Q: The target is the sulfur carrier protein ThiS: MPDPAHDHHLHAAPDEAPVDADPVGAVRVHVNDEPRTVATGTTCRDLVADLTGRAIGDDGRPLEGPGLGSALAVDGEVVPRGAWALTPLTDGARLEFVTAVQGG

The starting antibody Fv, numbered sequentially along each chain, is: VH: EVKLVESGGGLVQPGGSLKLSCAASGINLGDYGMSWVRQTPEKRLEWVAYISKKGDEKYYPDTVKGRFTISRDNAKNSLYLQMSSLRSEDTAMYYCARNLFPRSPEDEDSVWGAGTTVTVSS VL: DIQMTQSPSSLSASLGGKVTITCKASQDVLNDVAWYQHKPGKGPRLLIQYASILRPDIPSRFTGSGSGRDYSFSISNLEPEDIAIYYCLQDFFPATFGGGTQLEIK

The predicted pose of the binder on its target:
């Protein structure tokens, strides 16, 4: 199966591994019900940057250009924009991400 | 003193084209993302375009997307707005602006020109 | 797109007085709200960002407040140079302005 970790500018996990979850150095999550594998230590901020194609600062704002108007929930709980950089993704987390600026 | 001067406005028929220019002095435009904002005859302000400092990211609202193109020439310290397929609702005073919404209090302030008028009428 | 409903559309007040202008957003804008002053023949001037943070060279008689969808802007100790149109702006893409408030000083 193609490896989505080497895919495009949007860093996306590959199709799911056939047997076990990716072990060392990787975390599997669902973003809007789609599976995604990311490196251990990936934060909500890193994920939002990858999903939007925008460079995102520690305050959750784009470093340049228009604001995102985005909301993120992890396992049903809203993660405020200011906390994204401090919130690592955990294995098995289910994320809901909504933004007015999608898929640039 | 930082100064932005728009030019190129005028009277144009619907369906026509016009290119606006914004010349900067007292700053190096290449250091800043830039916007075009228009004020309609009803005194509404509408953001119409943004371009990143390198020119590699451009954003438009749906009202002008596909008809307007923002561009810059950092060597000439200039910003442009190419308008095509003009409609009567595009009639407005057009401003170029630096830093429409500064990211922090320490960031340099928003700076606007005095505007150039575009009238789209038969 | 996020609508910013600004009221009132016009105001008349006395020198030395105080006025308040409001903007209501159609959804939560997370305090990403600015207030602009626009005088004829000039470009708009940024007064306040992030709902309540005054730009460095703006007098403290200009104030802003609010959260969520509801934002307010006030000018105290009104001076003749305050005659202008005032606009709120929300910064989520696509950025949108309120309809404006014309301030007159009697």

A: All structures and binding effects here are computed predictions, not measurements.

Q: Does light-chain Phe93Asn, in CDR-L3, gain or lose affinity relative to the start?

A: It gains predicted affinity and becomes the incumbent, the best design so far. Phe93 rests against target Pro66 and Val101 and shares a backbone hydrogen bond with Gly67, whereas asparagine only grazes the target. The benefit may arise elsewhere, as target Arg61 gains a contact with heavy-chain Phe101 and a hydrogen bond with light-chain Tyr50. Other contacts disappear, though, so the cause is unclear.

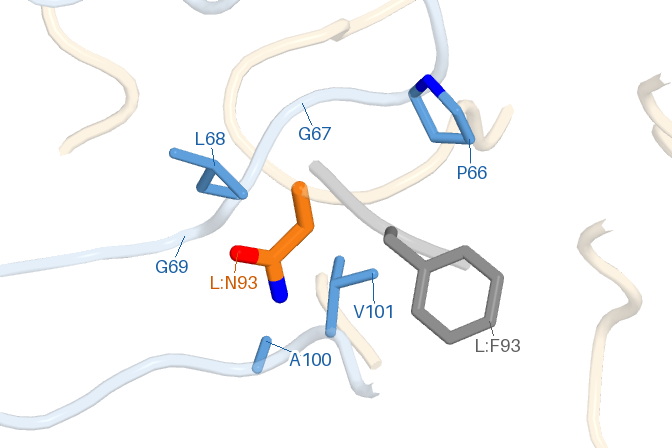
Light-chain Phe93Asn near target Pro66, Gly67 and Val101, with the old side chain gray, the new one orange and target residues blue. In every panel, a dashed line is a polar contact in that particular model; the text counts only contacts that most of the models share.

Q: Do heavy-chain Arg103Gln in CDR-H3 and light-chain Tyr50Glu in CDR-L2 together strengthen, weaken or preserve binding?

A: They weaken predicted binding greatly. Arg103 forms a salt bridge with target Asp59, hydrogen-bonds to the backbone of Arg61 and Pro62, and lies against Leu63; glutamine hardly reaches them. Glu50 trades a hydrogen bond to target Arg61 for a salt bridge, but brings negative charge near Asp59. Either replacement could be responsible.

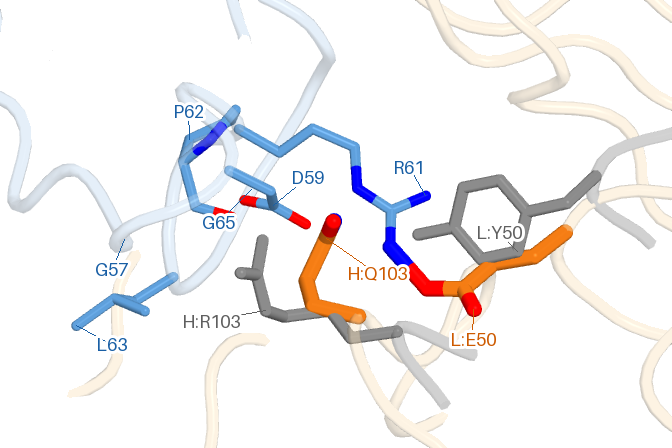
Heavy-chain Arg103Gln and light-chain Tyr50Glu with target Asp59, Arg61, Pro62 and Leu63.

Q: True or false: heavy-chain Tyr50Met in CDR-H2 with light-chain Pro94Gly in CDR-L3 strengthens binding.

A: True, predicted binding improves, and both join Asn93 in the incumbent. Methionine gives up tyrosine's hydrogen bonds to target Glu64 and Gly65 but still covers Gly65 and Pro66. Glycine exchanges proline's contacts with target Pro66 and Val101 for a backbone hydrogen bond with Gly67, plausibly because it has the amide hydrogen and flexibility that proline lacks. Heavy-chain Tyr59 also gains a hydrogen bond to target Arg54. Neither replacement can be credited alone.

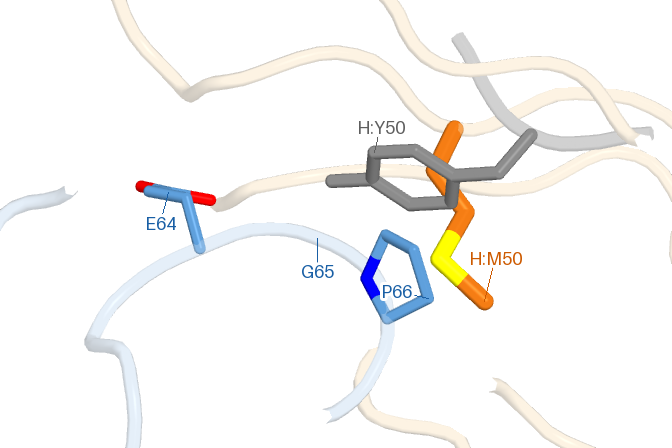
Heavy-chain Tyr50Met with target Glu64, Gly65 and Pro66.

Q: Could heavy-chain Gly33Leu in CDR-H1, paired with light-chain Tyr50Glu, boost binding?

A: No, it is predicted to reduce binding. Leucine presses against target Glu64, which glycine only brushes, and Glu50 again pairs with target Arg61. Meanwhile, heavy-chain Ser52, Phe101 and Arg103 lose their respective contacts with target Glu64, Arg61 and Asp59. The new interactions may come at their neighbours' expense.

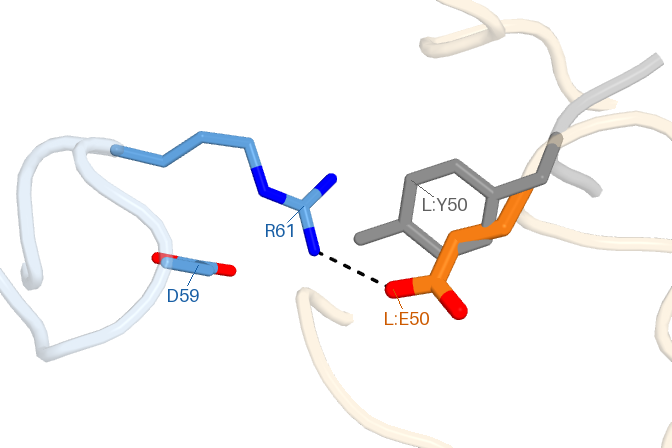
Light-chain Tyr50Glu with target Asp59 and Arg61.

Q: Does the light-chain Asp32Trp variant, in CDR-L1, lose or gain affinity against the incumbent?

A: It loses a great deal of predicted affinity. Asp32 forms salt bridges with target Arg61 and Arg81. Tryptophan lies against target Asp59 and Arg61 but carries no charge, and light-chain Tyr50 loses its hydrogen bond to Arg61. New contacts from CDR-L3 do not compensate, suggesting that these arginines favor a small, acidic partner.

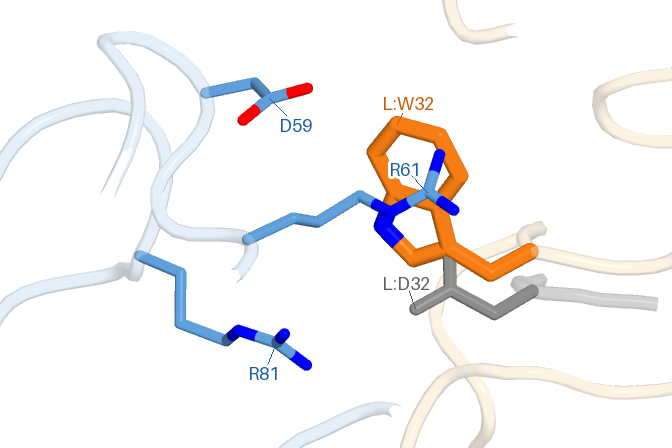
Light-chain Asp32Trp with target Asp59, Arg61 and Arg81.

Q: What is your best estimate for light-chain Asn31Lys in CDR-L1 together with light-chain Asn93Asp?

A: Binding is predicted to be preserved, and the incumbent stays. Position 31 has no lasting contact with either side chain, and Asp93 touches target Gly69 as asparagine does. Heavy-chain Arg103 loses its salt bridge with target Asp59, hinting that this bridge alone is not decisive.

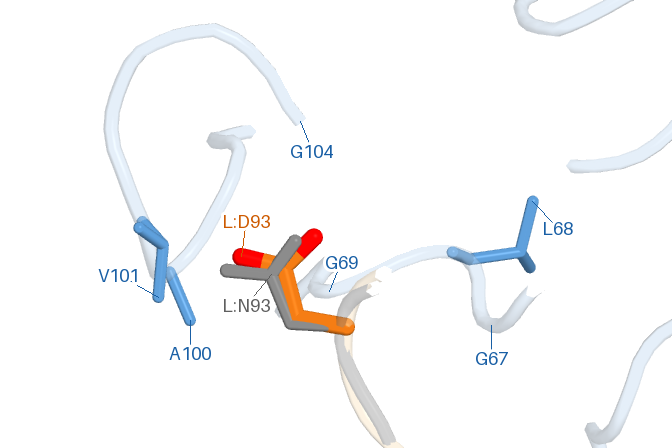
Light-chain Asn93Asp with target Gly67, Leu68, Gly69 and Ala100.

Q: True or false: heavy-chain Glu108Asp, in CDR-H3, strengthens binding.

A: False; computed binding is essentially unchanged. The side chain shortens and keeps its charge, and neither version holds a contact with the target.

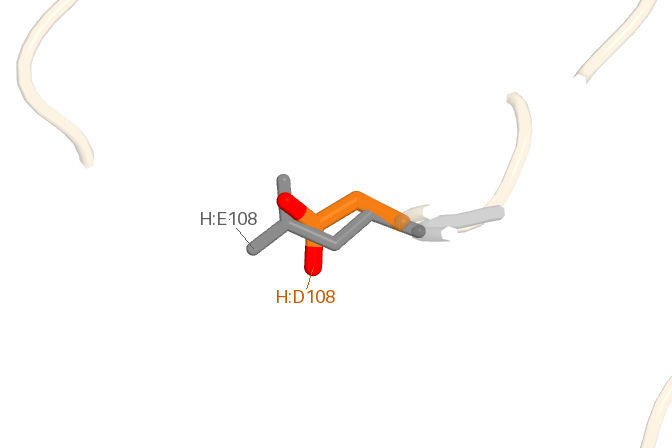
Heavy-chain Glu108Asp, with no target residue close enough to draw.

Q: Could heavy-chain Glu57Asp, in CDR-H2, boost binding?

A: No, binding is expected to stay level. Glutamate only skims target Glu64, and the shorter aspartate makes no steady contact, so there seems little to lose.

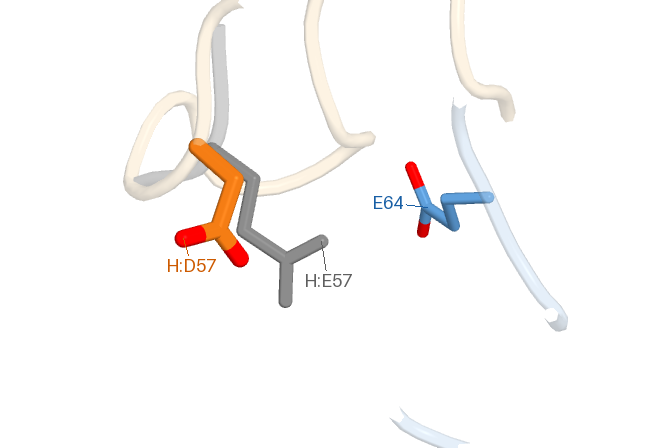
Heavy-chain Glu57Asp with target Glu64.

Q: Is affinity gained or lost with heavy-chain Tyr59Phe in CDR-H2 plus light-chain Asp32Tyr?

A: Predicted affinity is lost. Phenylalanine keeps the ring contacts with target Arg54, Gly65 and Pro66 but lacks the hydroxyl that hydrogen-bonds to Arg54. Tyr32 touches target Arg61 and Arg81 without aspartate's salt bridges. Both replacements sacrifice polar interactions, and their costs cannot be separated.

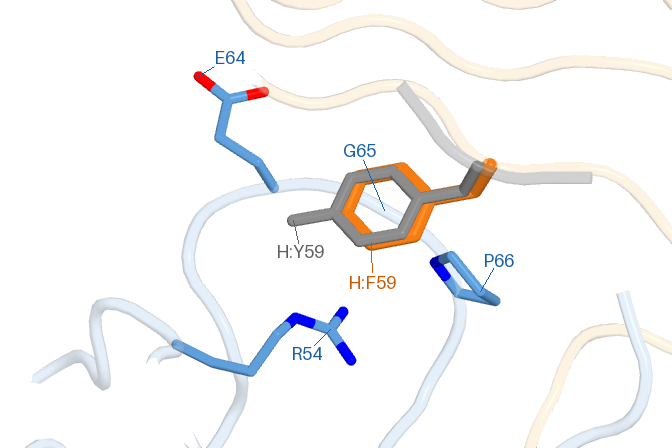
Heavy-chain Tyr59Phe with target Arg54, Glu64, Gly65 and Pro66.

Q: Would you estimate that heavy-chain Ile51Met, in CDR-H2, strengthens, weakens or preserves binding?

A: It preserves it, by this prediction. Both hydrophobic side chains scarcely reach target Glu64. Heavy-chain Phe101 and Arg103 lose contacts with target Arg61, at no apparent cost.

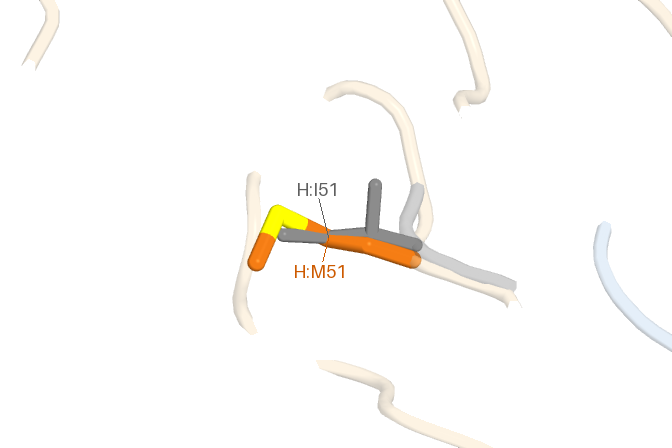
Heavy-chain Ile51Met, with no target residue near enough to show.

Q: True or false: restoring the starting residue with light-chain Asn93Phe strengthens binding.

A: False; modelled binding is about the same, so Asn93 stays. Phenylalanine keeps the contact with target Gly69 and adds Thr99 and Ala100. Asparagine's earlier advantage apparently depends on its surroundings, which now include light-chain Gly94 and heavy-chain Met50.

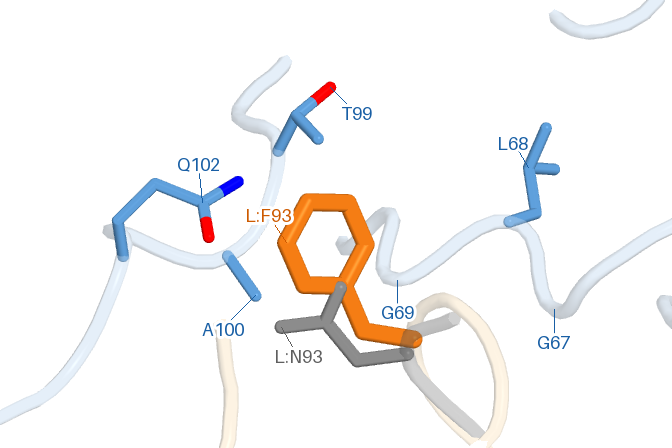
Light-chain Asn93Phe with target Gly69, Thr99 and Ala100.

Q: Could heavy-chain Gly33Ala with light-chain Asp32Gly boost binding?

A: No, predicted binding falls sharply. Alanine meets target Glu64 while heavy-chain Ser52 loses that contact, as in the leucine variant. Gly32 gives up the salt bridges to target Arg61 and Arg81. That loss is a likely cause, given the tryptophan result, though alanine may contribute.

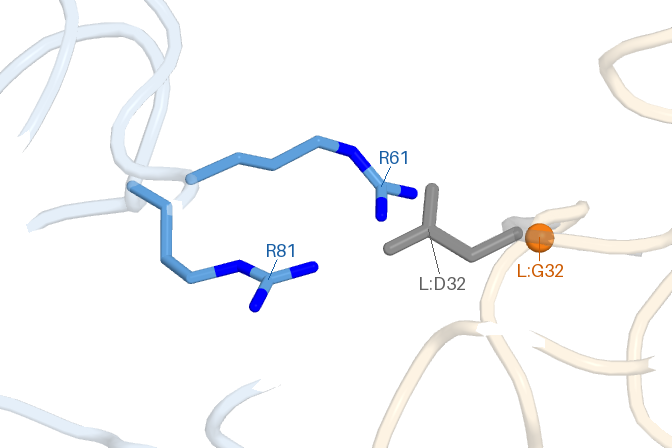
Light-chain Asp32Gly with target Arg61 and Arg81.

Q: Does the variant with light-chain Phe92Thr and Asn93Asp, both in CDR-L3, lose or gain affinity?

A: It loses predicted affinity. Phe92 shares backbone hydrogen bonds with target Leu68 and Gly69 and rests on Gly69; threonine keeps only the bond to Leu68. Asp93 still touches target Gly69 and is tolerated in the earlier pairing, so suspicion falls on threonine, although it is not tested alone.

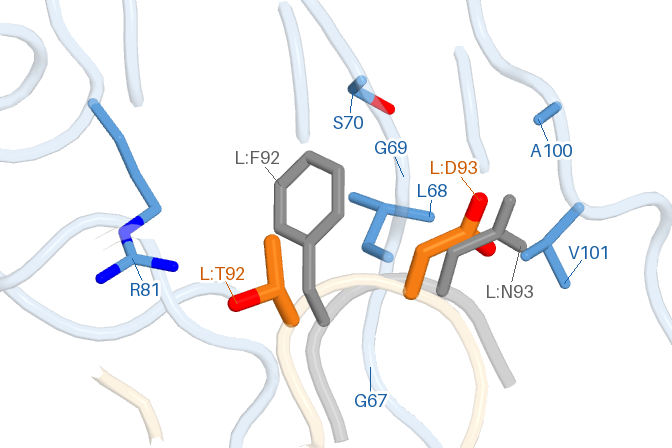
Light-chain Phe92Thr and Asn93Asp with target Leu68, Gly69, Ser70 and Arg81.

Q: What is your estimate for heavy-chain Gly33Arg with light-chain Phe92Leu: stronger, weaker or preserved?

A: Far weaker, by this prediction. Arginine adds bulk and charge where glycine sits near target Glu64, and leucine removes the ring beside target Gly69. No reliable bound arrangement emerges for this variant, so contacts cannot explain the drop.

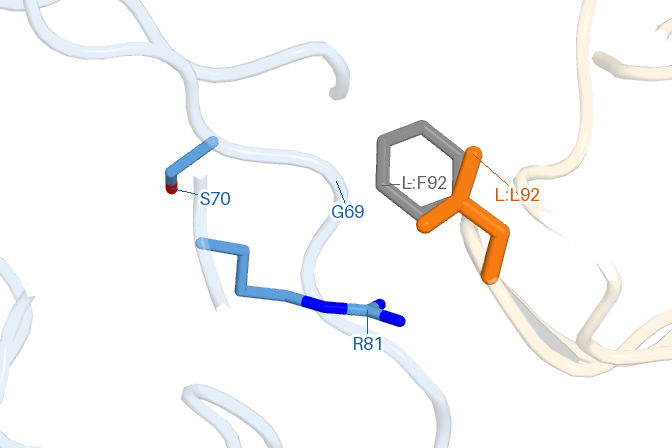
Light-chain Phe92Leu with target Gly69, Ser70 and Arg81.

Q: True or false: heavy-chain Asp56Asn, in CDR-H2, strengthens binding.

A: False; predicted binding hardly moves. Neither residue steadily engages the target, which probably explains why removing the charge matters little.

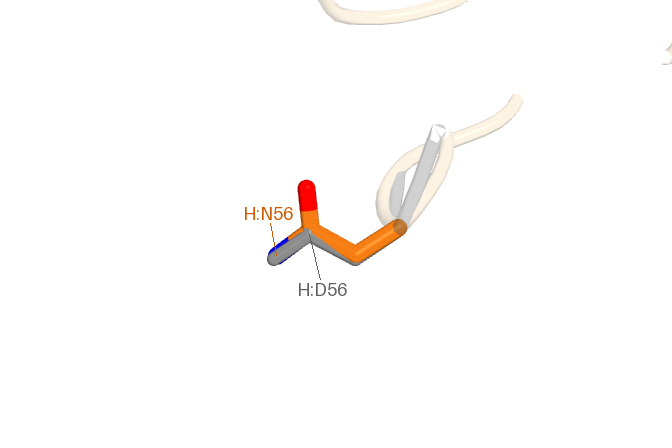
Heavy-chain Asp56Asn, with no target residue within drawing range.

Q: Could heavy-chain Met50Ser boost binding?

A: No, it is expected to reduce binding. Methionine lies across target Gly65 and Pro66, while the short, polar serine only grazes Pro66. Contact with target Glu64 also passes from heavy-chain Ser52 to Lys53. Since tyrosine reaches Gly65 and Pro66 too, the position seems to need enough length and nonpolar surface to cover them.

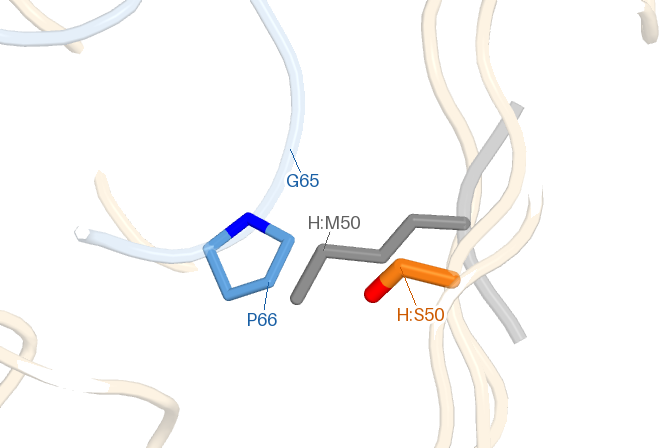
Heavy-chain Met50Ser with target Gly65 and Pro66.

Q: Which design is best overall?

A: The incumbent, carrying heavy-chain Tyr50Met and light-chain Phe93Asn and Pro94Gly. It is predicted to bind far better than the start, with a confidently modelled interface. Its sequence is: VH: EVKLVESGGGLVQPGGSLKLSCAASGINLGDYGMSWVRQTPEKRLEWVAMISKKGDEKYYPDTVKGRFTISRDNAKNSLYLQMSSLRSEDTAMYYCARNLFPRSPEDEDSVWGAGTTVTVSS VL: DIQMTQSPSSLSASLGGKVTITCKASQDVLNDVAWYQHKPGKGPRLLIQYASILRPDIPSRFTGSGSGRDYSFSISNLEPEDIAIYYCLQDFNGATFGGGTQLEIK

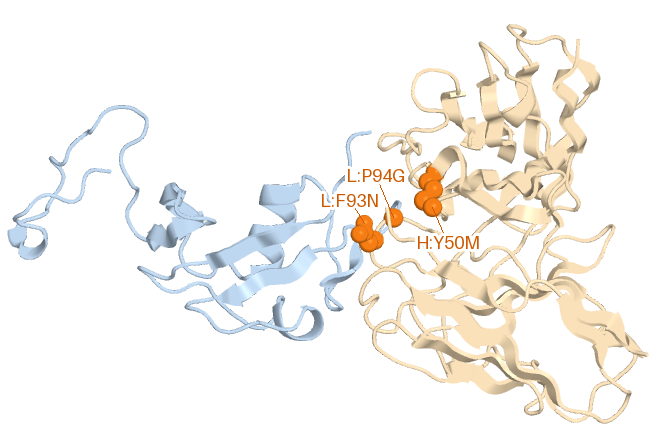
The whole final complex, with the target pale blue, the binder pale orange and side chains that differ from the start as orange spheres.

Q: What does this target want from a binder?

A: The predictions favor acidic partners for its arginines: light-chain Asp32 pairs with target Arg61 and Arg81, while light-chain Asp91 and Tyr50 also engage Arg61. They favor keeping heavy-chain Arg103 as well, a long hydrogen-bond donor that reaches target Asp59 and the nearby backbone.

Along the target's glycine-rich loop from Gly65 to Gly69, they favor close packing and backbone hydrogen bonds. Heavy-chain Met50, Tyr59 and framework Trp47 supply large nonpolar surfaces around target Pro66, with Tyr59 also bonding to target Arg54. Light-chain Phe92 and Gly94 pair with the loop's backbone, while light-chain position 93 tolerates several side chains.

The predictions argue against replacing light-chain Asp32 or shrinking heavy-chain Met50 to serine. On weaker evidence from paired replacements, they also disfavor enlarging heavy-chain Gly33, putting glutamate at light-chain position 50 or removing the ring of light-chain Phe92. Conservative replacements at heavy-chain positions 51, 56, 57 and 108, which have little or no target contact, bring no predicted gain.